# Interface mutations in a minibinder against a nuclear transport factor 2 family protein

## The starting interface

The starting design was a helical minibinder of 63 residues, modelled with its second and third helices against a largely helical patch of a nuclear transport factor 2 family protein from Halomonadaceae. All structures, and all judgments of whether a mutation helped, harmed or preserved binding, came from computation rather than measurement.

Target sequence: MEGTVHEKLLETRRQWYAAYIEGNVGQLDHIESDDFVLINEAGLQGKLDQLGNIAEAVAAGQWFARGSRAEDVTLRVLPLDDVVSIYGQGRIAEHDRSRPWLHFSELWCKENGEWRVLTLHFTTASAAA

Starting binder sequence: PTPRAFIADVERQARRYGATPSEMAQVRRHGQMLIDGGRLTAAAVEFLEILVRRWRRRAAARA

This is the structural model for those sequences.
């Protein structure tokens, strides 16, 4: 079954988004490849830049509110041998705050038997699309 | 330890294990935040410790 074949990947992905929302830089460091790259409208951000920015925001009390969660409206999984592309449209929903919808694309690979995210690319999307 | 003492130790390890200029910039950025804030925040400490572990892994891989 498709779900069974990638169950570990999707669980790791859920853990990744949970760690991101929590600002858990240690868990993010574990799940992200050492070569992880984030790309958005502001440009390219390497793993250490991402983790450092998150640590700064958490320390300043400027991170996601409790109860925030990742919300996908579309999700496609495209396996390519030992690499998997996951893409779609989603957002991080916050209880008392409007957040933009995002188009996203993620690239995942296995490193030493563990799923690691290599890249995340996202851009702001219109909610009506 | 004080923020200054903690950062001095991180910088010492950065020199010992060969941090890149980009990694040194991260140390300086977070070091200044900790010094300005007057206390060690868990998130910044964890991030700086991630850097130290990364340097140690690279140094060990070169051995």
């Amino acid at each position: 079954m498709e779900g069974t074949v990638h169950e570990k990947l999707l669980e790791t992905r859920r853990q990744w988004y949970a760690a991101y929302i929590e600002g858990n830089v240690g868990q993010l460091d574990h799940i992200e490849s050492d070569d992880f790259v984030l790309i958005n409208e502001a440009g390219l951000q390497g793993k250490l830049d991402q983790l450092g920015n998150i640590a700064e925001a958490v320390a300043a009390g400027q991170w996601f509110a409790r109860g925030s969660r990742a919300e996908d409206v579309t999700l496609r999984v495209l396996p390519l041998d030992d690499v998997v592309s996951i893409y779609g449209q989603g957002r991080i929903a916050e209880h008392d705050r409007s957040r933009p919808w995002l188009h996203f694309s993620e690239l995942w690979c296995k490193e030493n038997g563990e799923w690691r995210v290599l890249t995340l690319h996202f851009t702001t999307a219109s909610a009506a699309a | 330890p004080t923020p200054r003492a903690f950062i001095a130790d991180v910088e010492r390890q950065a020199r010992r294990y060969g941090a890149t200029p980009s990694e040194m910039a991260q140390v300086r950025r977070h070091g200044q935040m900790l010094i300005d804030g007057g206390r060690l925040t868990a998130a910044a400490v964890e991030f700086l410790e991630i850097l130290v572990r990364r340097w140690r892994r690279r140094a060990a891989a070169r051995a």

Binder helix 2 made mostly polar contacts, reaching target Asp49, Gly52, Asn53 and Glu56. Helix 3 covered a more hydrophobic strip that included target Val25, Leu48, Leu51 and Ala55, and its arginines paired with Asp34 in a target loop. Each mutant was built on, and compared with, the best design up to that point, termed the current lead.

## The helix 3 face and neighbouring position 30

Ala44Met/Leu51Phe/Arg53Tyr altered binder Leu51, which rested on target Leu48, along with Ala44 and Arg53, which only grazed target Ala55 and Asp29, respectively. The mutant was predicted to weaken binding greatly. No reliable complex was obtained, so crowding by the bulkier side chains remained only a possibility.

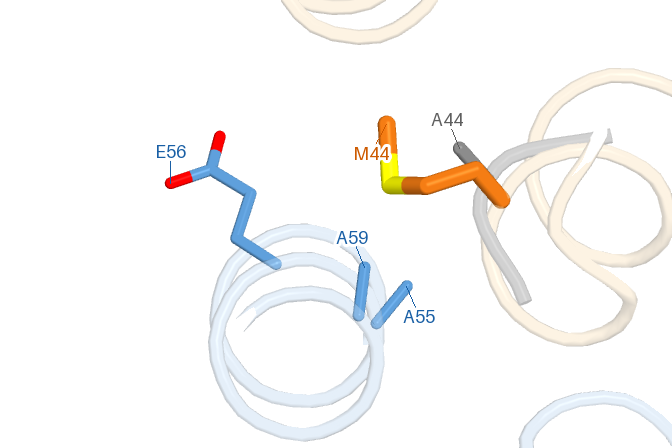
Ala44Met near target Ala55, Glu56 and Ala59, with the old side chain in gray, the new one in orange and target residues in blue. Dashes in these pictures mark polar contacts in a single prediction; the text goes by what most predictions agree on, which may be fewer bonds.

Phe47Ser replaced a binder ring that lay across target Leu48, Leu51, Gly52 and Ala55. The predicted effect was strongly negative, and the binder could not be placed with confidence. Glycine leaves a hollow on a helix surface, which a phenyl ring could probably cover far better than a small, polar serine.

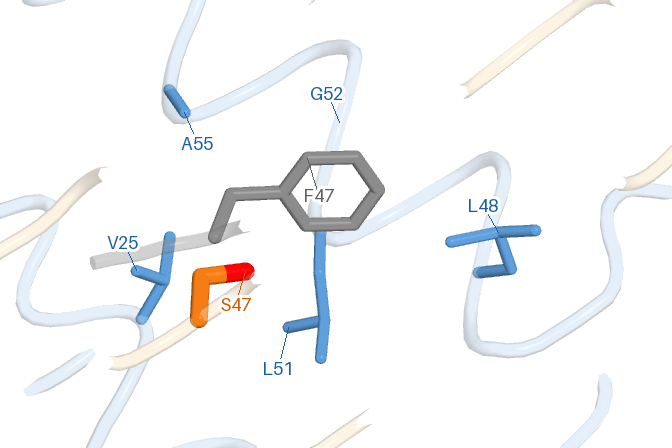
Phe47Ser with target Val25, Leu48, Leu51, Gly52 and Ala55.

In His30Arg/Ala44Ile, the original histidine had touched target Gly52 and hydrogen-bonded to its backbone, while the alanine had brushed target Ala55. This mutant outperformed the starting design in silico and became the current lead. Arg30 kept the histidine's contacts, adding a hydrogen bond to target Asn53 and a salt bridge to target Glu56, and Ile44 settled against target Ala59. Either gain may have outweighed the contacts lost between binder Arg29 and target Asn53 and between binder Phe47 and target Ala55.

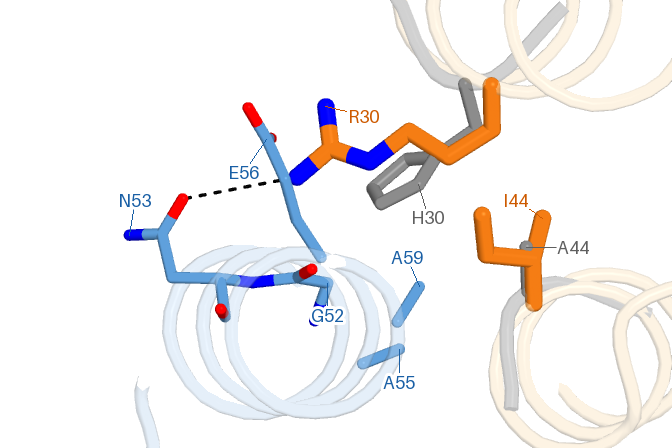
His30Arg/Ala44Ile with target Gly52, Asn53, Ala55, Glu56 and Ala59.

Arg30Tyr/Glu46Asp/Phe47Lys changed that new arginine, the central phenylalanine, and a glutamate that lay against target Val25 and bonded to the backbone of target Gly26. It was expected to reduce affinity sharply and gave no dependable binding geometry. Placing a charged lysine on the hydrophobic strip was a plausible cause, although its effect was not isolated.

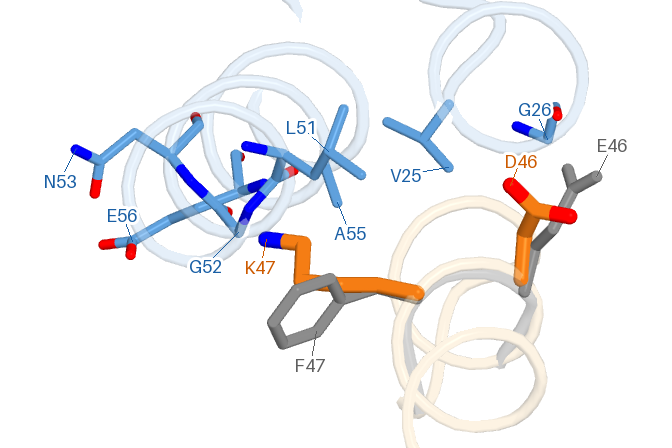
Phe47Lys and Glu46Asp overlaid on the earlier design's pose, near target Val25, Gly26, Leu51 and Gly52.

Arg30Asp/Leu51Phe/Arg54Glu replaced an arginine paired with target Glu56 and two residues resting on target Leu48, of which Arg54 also bonded to the backbone of target Asp34. The mutant underperformed badly in silico, with no trustworthy complex. The new carboxylates may have been repelled by those acidic target residues.

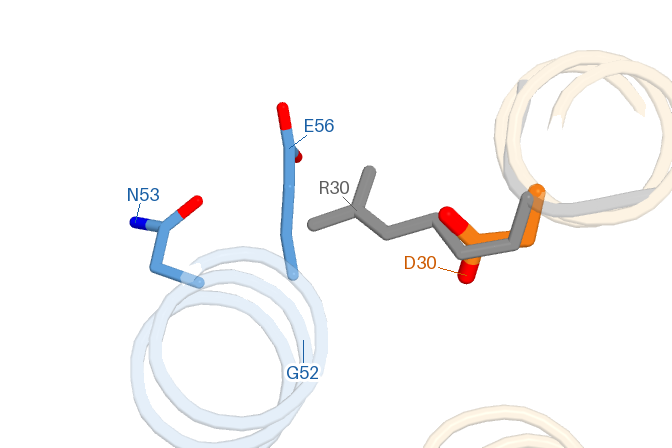
Arg30Asp overlaid on the earlier design's pose, with target Gly52, Asn53 and Glu56.

Arg54Asn changed only the arginine spanning target Asp34 and Leu48. It was predicted to weaken binding. Asn54 lost the backbone hydrogen bond and scarcely reached target Leu48, suggesting that this position needed a longer side chain.

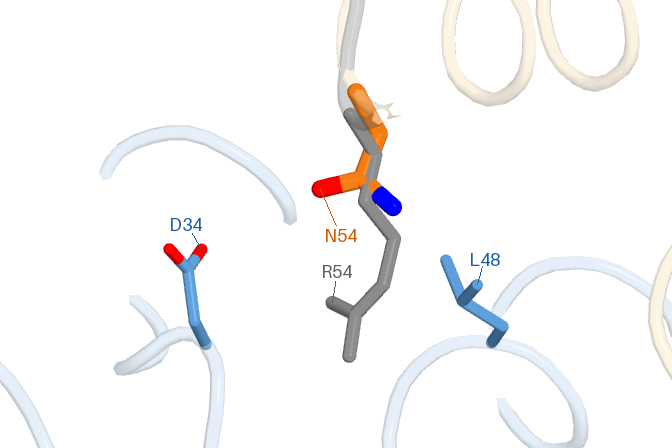
Arg54Asn with target Asp34 and Leu48.

Ala43Phe/Ile50Met altered an alanine seated against target Ala55 and Val58 and an isoleucine touching target Val25, Asp29 and Leu51. A large negative effect was predicted, and the binder's placement became uncertain. The alanine's site may have lacked room for a ring, or flexible methionine may have fitted less snugly than branched isoleucine.

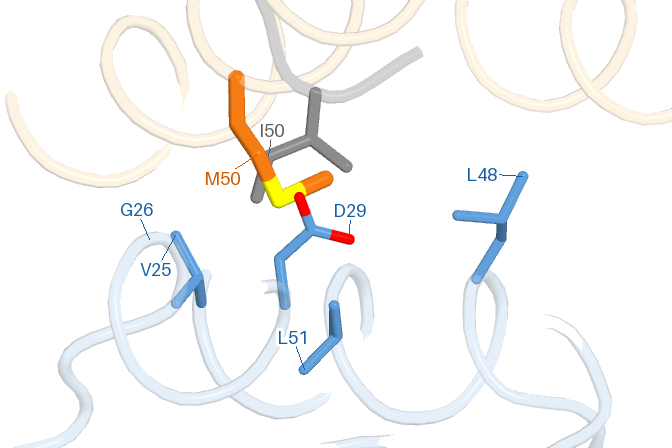
Ile50Met with target Val25, Gly26, Asp29, Leu48 and Leu51.

Phe47Gln/Arg54Trp exchanged the ring over target Leu48, Leu51 and Gly52 and the arginine reaching target Asp34. Affinity was expected to fall steeply, and no convincing complex emerged. As with serine, a polar residue at binder position 47 probably suited the hydrophobic strip poorly, though the tryptophan could also have contributed.

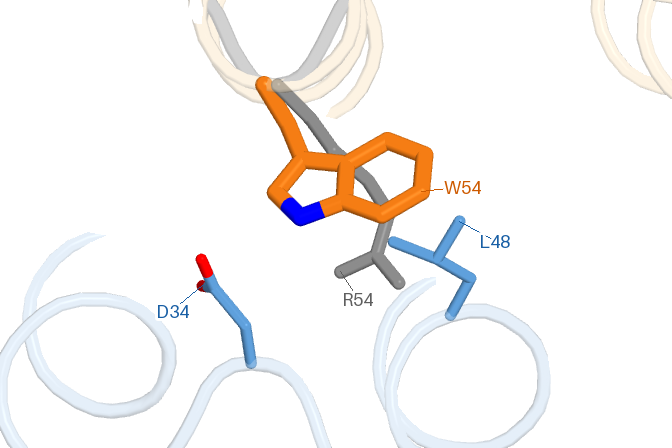
Arg54Trp overlaid on the earlier design's pose, with target Asp34 and Leu48.

## The interface rim and the supporting scaffold

Gln26His replaced a helix 2 glutamine that hydrogen-bonded to target Asp49. It was predicted to strengthen binding and was carried forward. His26 retained the bond while also lying against target Leu48 and Asp49, and binder Ile44 gained contact with target Glu56. The imidazole ring apparently supplied packing surface without sacrificing the polar interaction.

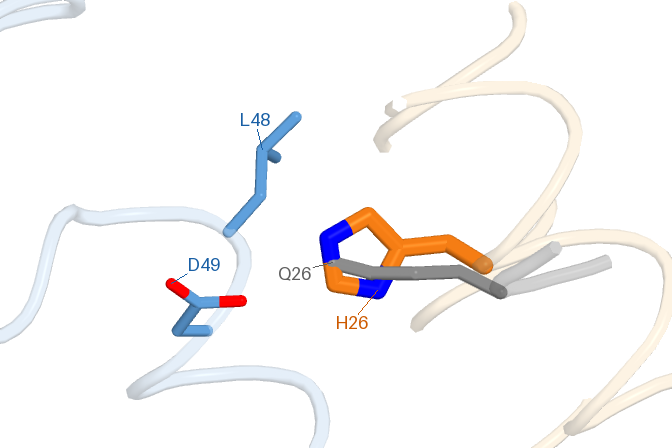
Gln26His with target Leu48 and Asp49.

Met33Asp/Thr41Ile/Glu46Asn involved binder residues that touched target Glu56, Ala59 and the Val25–Gly26 pair, respectively. This mutant underperformed the current lead by a wide margin in silico. Ile41 still touched target Ala59, but Asp33 brought negative charge beside target Glu56, and Asn46 lost the backbone bond and only skimmed target Val25. Binder Arg54 also sat near the like charge of target Lys47. Repulsion and lost contacts probably both mattered.

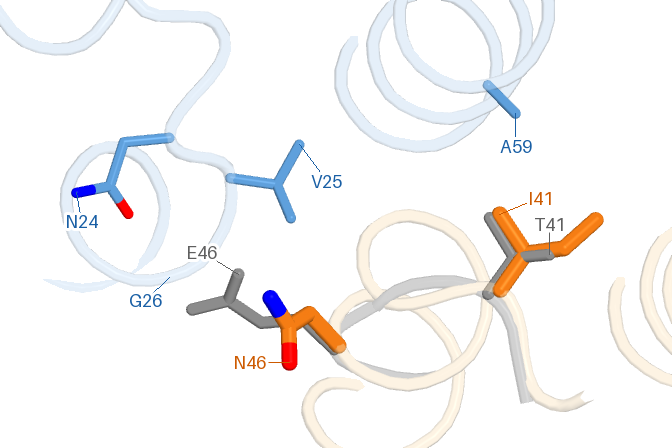
Glu46Asn and Thr41Ile with target Asn24, Val25, Gly26 and Ala59.

Ile7Val/Trp55Val shortened side chains in binder helices 1 and 3, neither of which consistently touched the target. The predicted effect was positive, and both mutations entered the current lead. The valines made no stable target contact either, while binder Ile44 lost contact with target Glu56 and binder Ile50 with target Leu51. The contacts did not explain the gain.

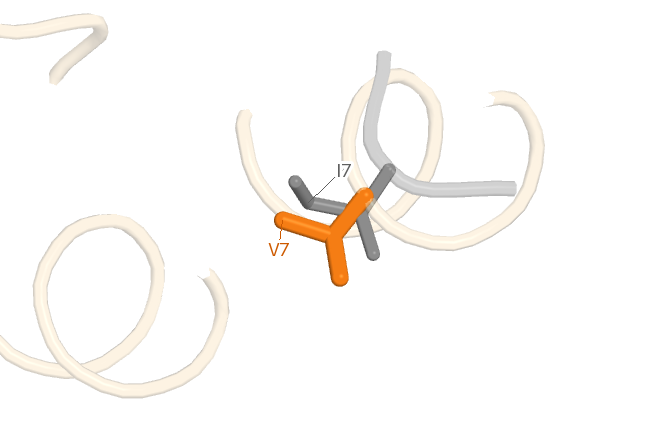
Ile7Val, with no target residue close enough to be drawn.

His26Leu/Ile50Val replaced the histidine on target Leu48 and Asp49 and the isoleucine on target Val25 and Asp29. It was expected to reduce affinity substantially. Leu26 kept only target Leu48, and Val50 only target Asp29. The missing hydrogen bond, the reduced hydrophobic coverage or both could have been responsible.

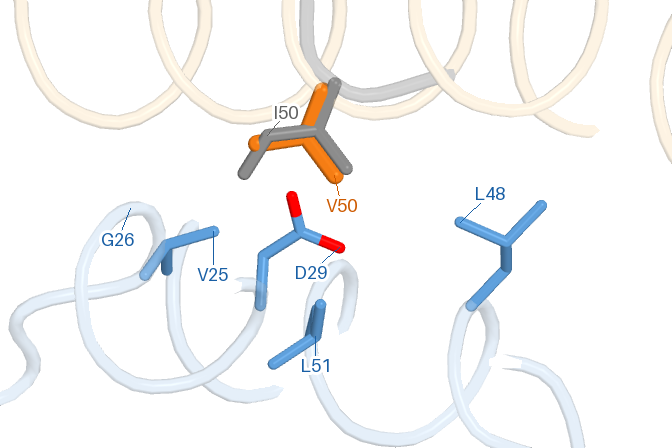
Ile50Val with target Val25, Gly26, Asp29, Leu48 and Leu51.

## The helix 2 face and central position 47

Arg29Trp/Arg30Phe/Glu46Arg substituted both arginines paired with target Glu56, plus the glutamate at target Val25 and Gly26. Binding was predicted to weaken severely, and no reliable arrangement of the two proteins was found. Aromatic side chains could not form the salt bridges, a likely cost that could not be separated from the charge reversal at binder position 46.

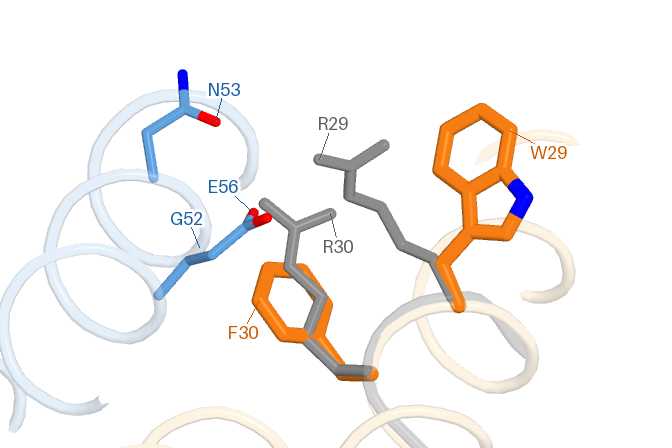
Arg30Phe and Arg29Trp overlaid on the earlier design's pose, with target Gly52, Asn53 and Glu56.

Phe47Leu put an aliphatic side chain in place of the ring on target Leu48, Leu51 and Gly52. It underperformed markedly in silico. Leu47 touched target Leu51, Gly52 and Ala55 but no longer Leu48, and binder Arg30 lost its hydrogen bonds to target Gly52 and Asn53. Hydrophobicity alone seemed insufficient without the reach and flat shape of phenylalanine.

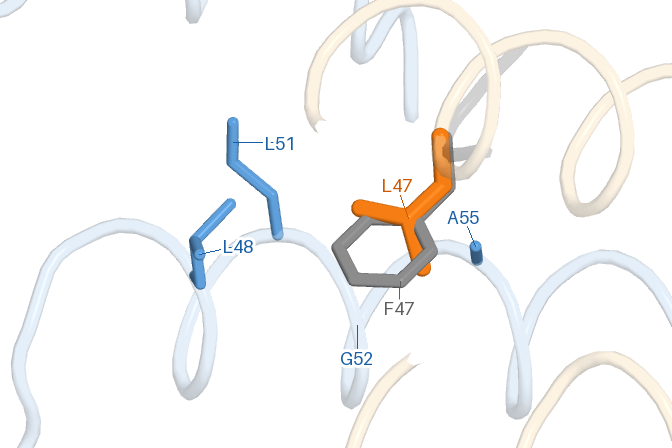
Phe47Leu with target Leu48, Leu51, Gly52 and Ala55.

Glu23Asp/Arg29Val changed a glutamate in marginal contact with target Leu48 and an arginine salt-bridged to target Glu56. The predicted effect was large and negative. Asp23 remained marginal, whereas Val29 had no lasting target contact, making loss of the arginine's polar reach the likelier explanation.

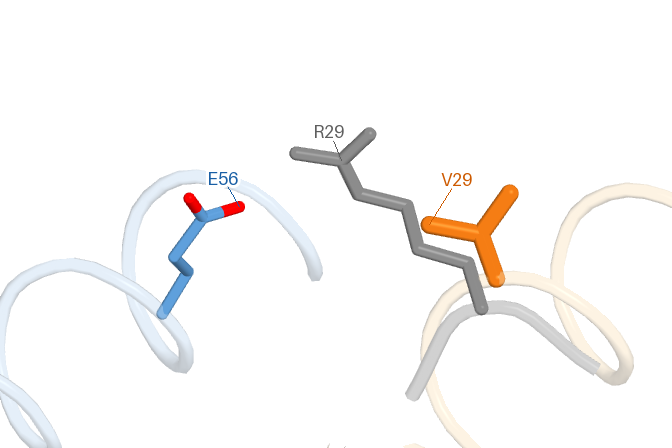
Arg29Val with target Glu56.

His26Arg/Met33Lys introduced positive charges where histidine had bonded to target Asp49 and methionine had leaned on target Glu56. The mutant was expected to reduce affinity greatly. Yet each new residue formed a salt bridge with its acidic neighbour, so the contacts offered no clear explanation. Exposed ion pairs may not have repaid the cost of ordering and desolvating these flexible side chains.

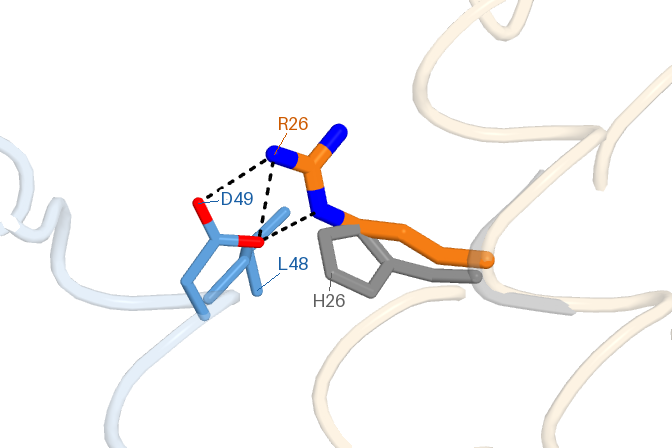
His26Arg with target Leu48 and Asp49.

Arg30His/Met33Ser/Thr41Asp altered the arginine bound to target Gly52, Asn53 and Glu56, the methionine on target Glu56, and the loop threonine on target Ala59. It was predicted to strengthen binding and became the current lead. His30 and Ser33 both hydrogen-bonded to target Glu56, while Asp41 stayed on target Ala59. Binder Arg29 traded its salt bridge for a hydrogen bond to target Asn53, and binder Ile44 regained target Glu56. Compact donors may have suited this glutamate, but no single mutation could be credited.

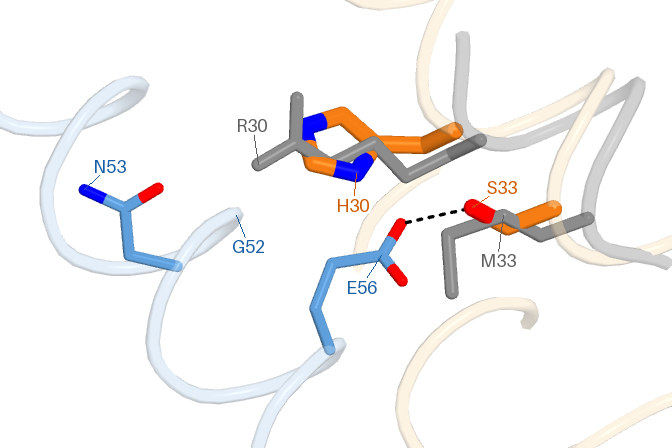
Arg30His and Met33Ser with target Gly52, Asn53 and Glu56.

Phe47Ser was then applied to this lead, in which the ring still covered target Leu48, Leu51 and Gly52. The predicted effect was again strongly negative. Ser47 made only glancing contacts, and binder His26 lost its hold on target Asp49, although binder Ile50 regained target Leu51. As with Phe47Leu, losing the ring appeared to unsettle helix 2 as well.

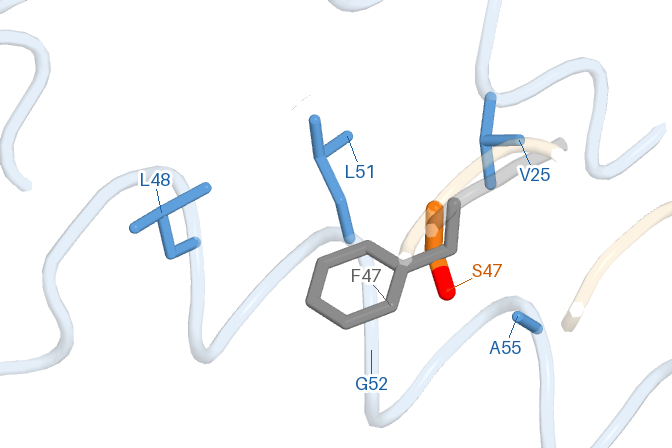
Phe47Ser with target Val25, Leu48, Leu51, Gly52 and Ala55.

Ser33His replaced the serine hydrogen-bonded to target Glu56. Predicted binding was essentially unchanged, and serine was retained. His33 rested against that glutamate, and binder Arg29 recovered its salt bridge to it, which may have offset the lost hydrogen bond.

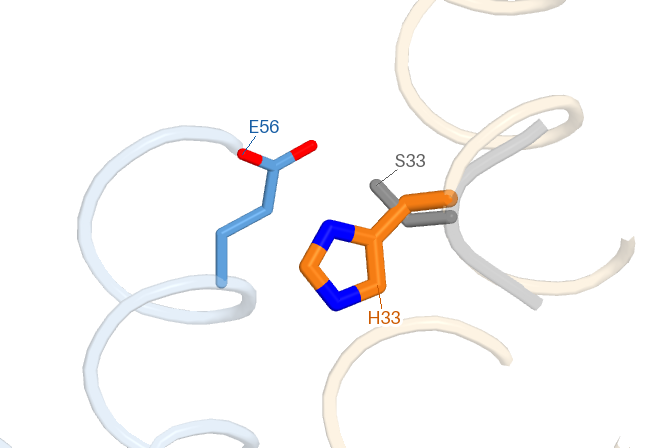
Ser33His with target Glu56.

## The interface as a whole

The best design overall carried Ile7Val/Gln26His/Met33Ser/Thr41Asp/Ala44Ile/Trp55Val, with position 30 back at its original histidine. It far outperformed the starting design in silico, and its interface was predicted with confidence.

Final binder sequence: PTPRAFVADVERQARRYGATPSEMAHVRRHGQSLIDGGRLDAAIVEFLEILVRRVRRRAAARA

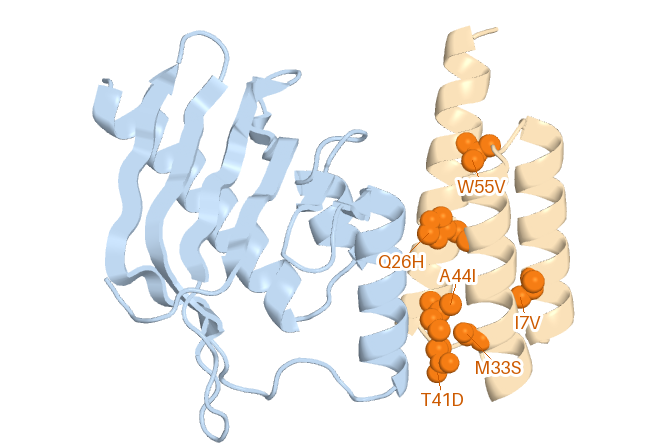
The final complex, with the target in pale blue, the binder in pale orange and side chains that differ from the start as orange spheres.

The predictions most clearly favored phenylalanine at binder position 47, over target Leu48, Leu51 and Gly52. Around it, mostly on the evidence of combined mutations, they favored a small Ala43, aliphatic Ile44, Ile50 and Leu51, and Glu46 beside target Val25. A long arginine at binder position 54 linked target Leu48 and Asp34, supported by binder Arg57, which was never varied.

On helix 2, the predictions favored histidine at position 26 for both packing and hydrogen bonding at target Asp49, arginine at 29, and hydrogen-bond donors at 30 and 33 facing target Glu56, with serine and histidine about equal at 33. They argued against smaller or polar residues at 47 and a short side chain at 54. Less directly, they disfavored acidic residues facing target Glu56 or Asp34, large aromatics at binder positions 29, 30, 43 and 51, and adding positive charges at 26 and 33 merely to gain salt bridges.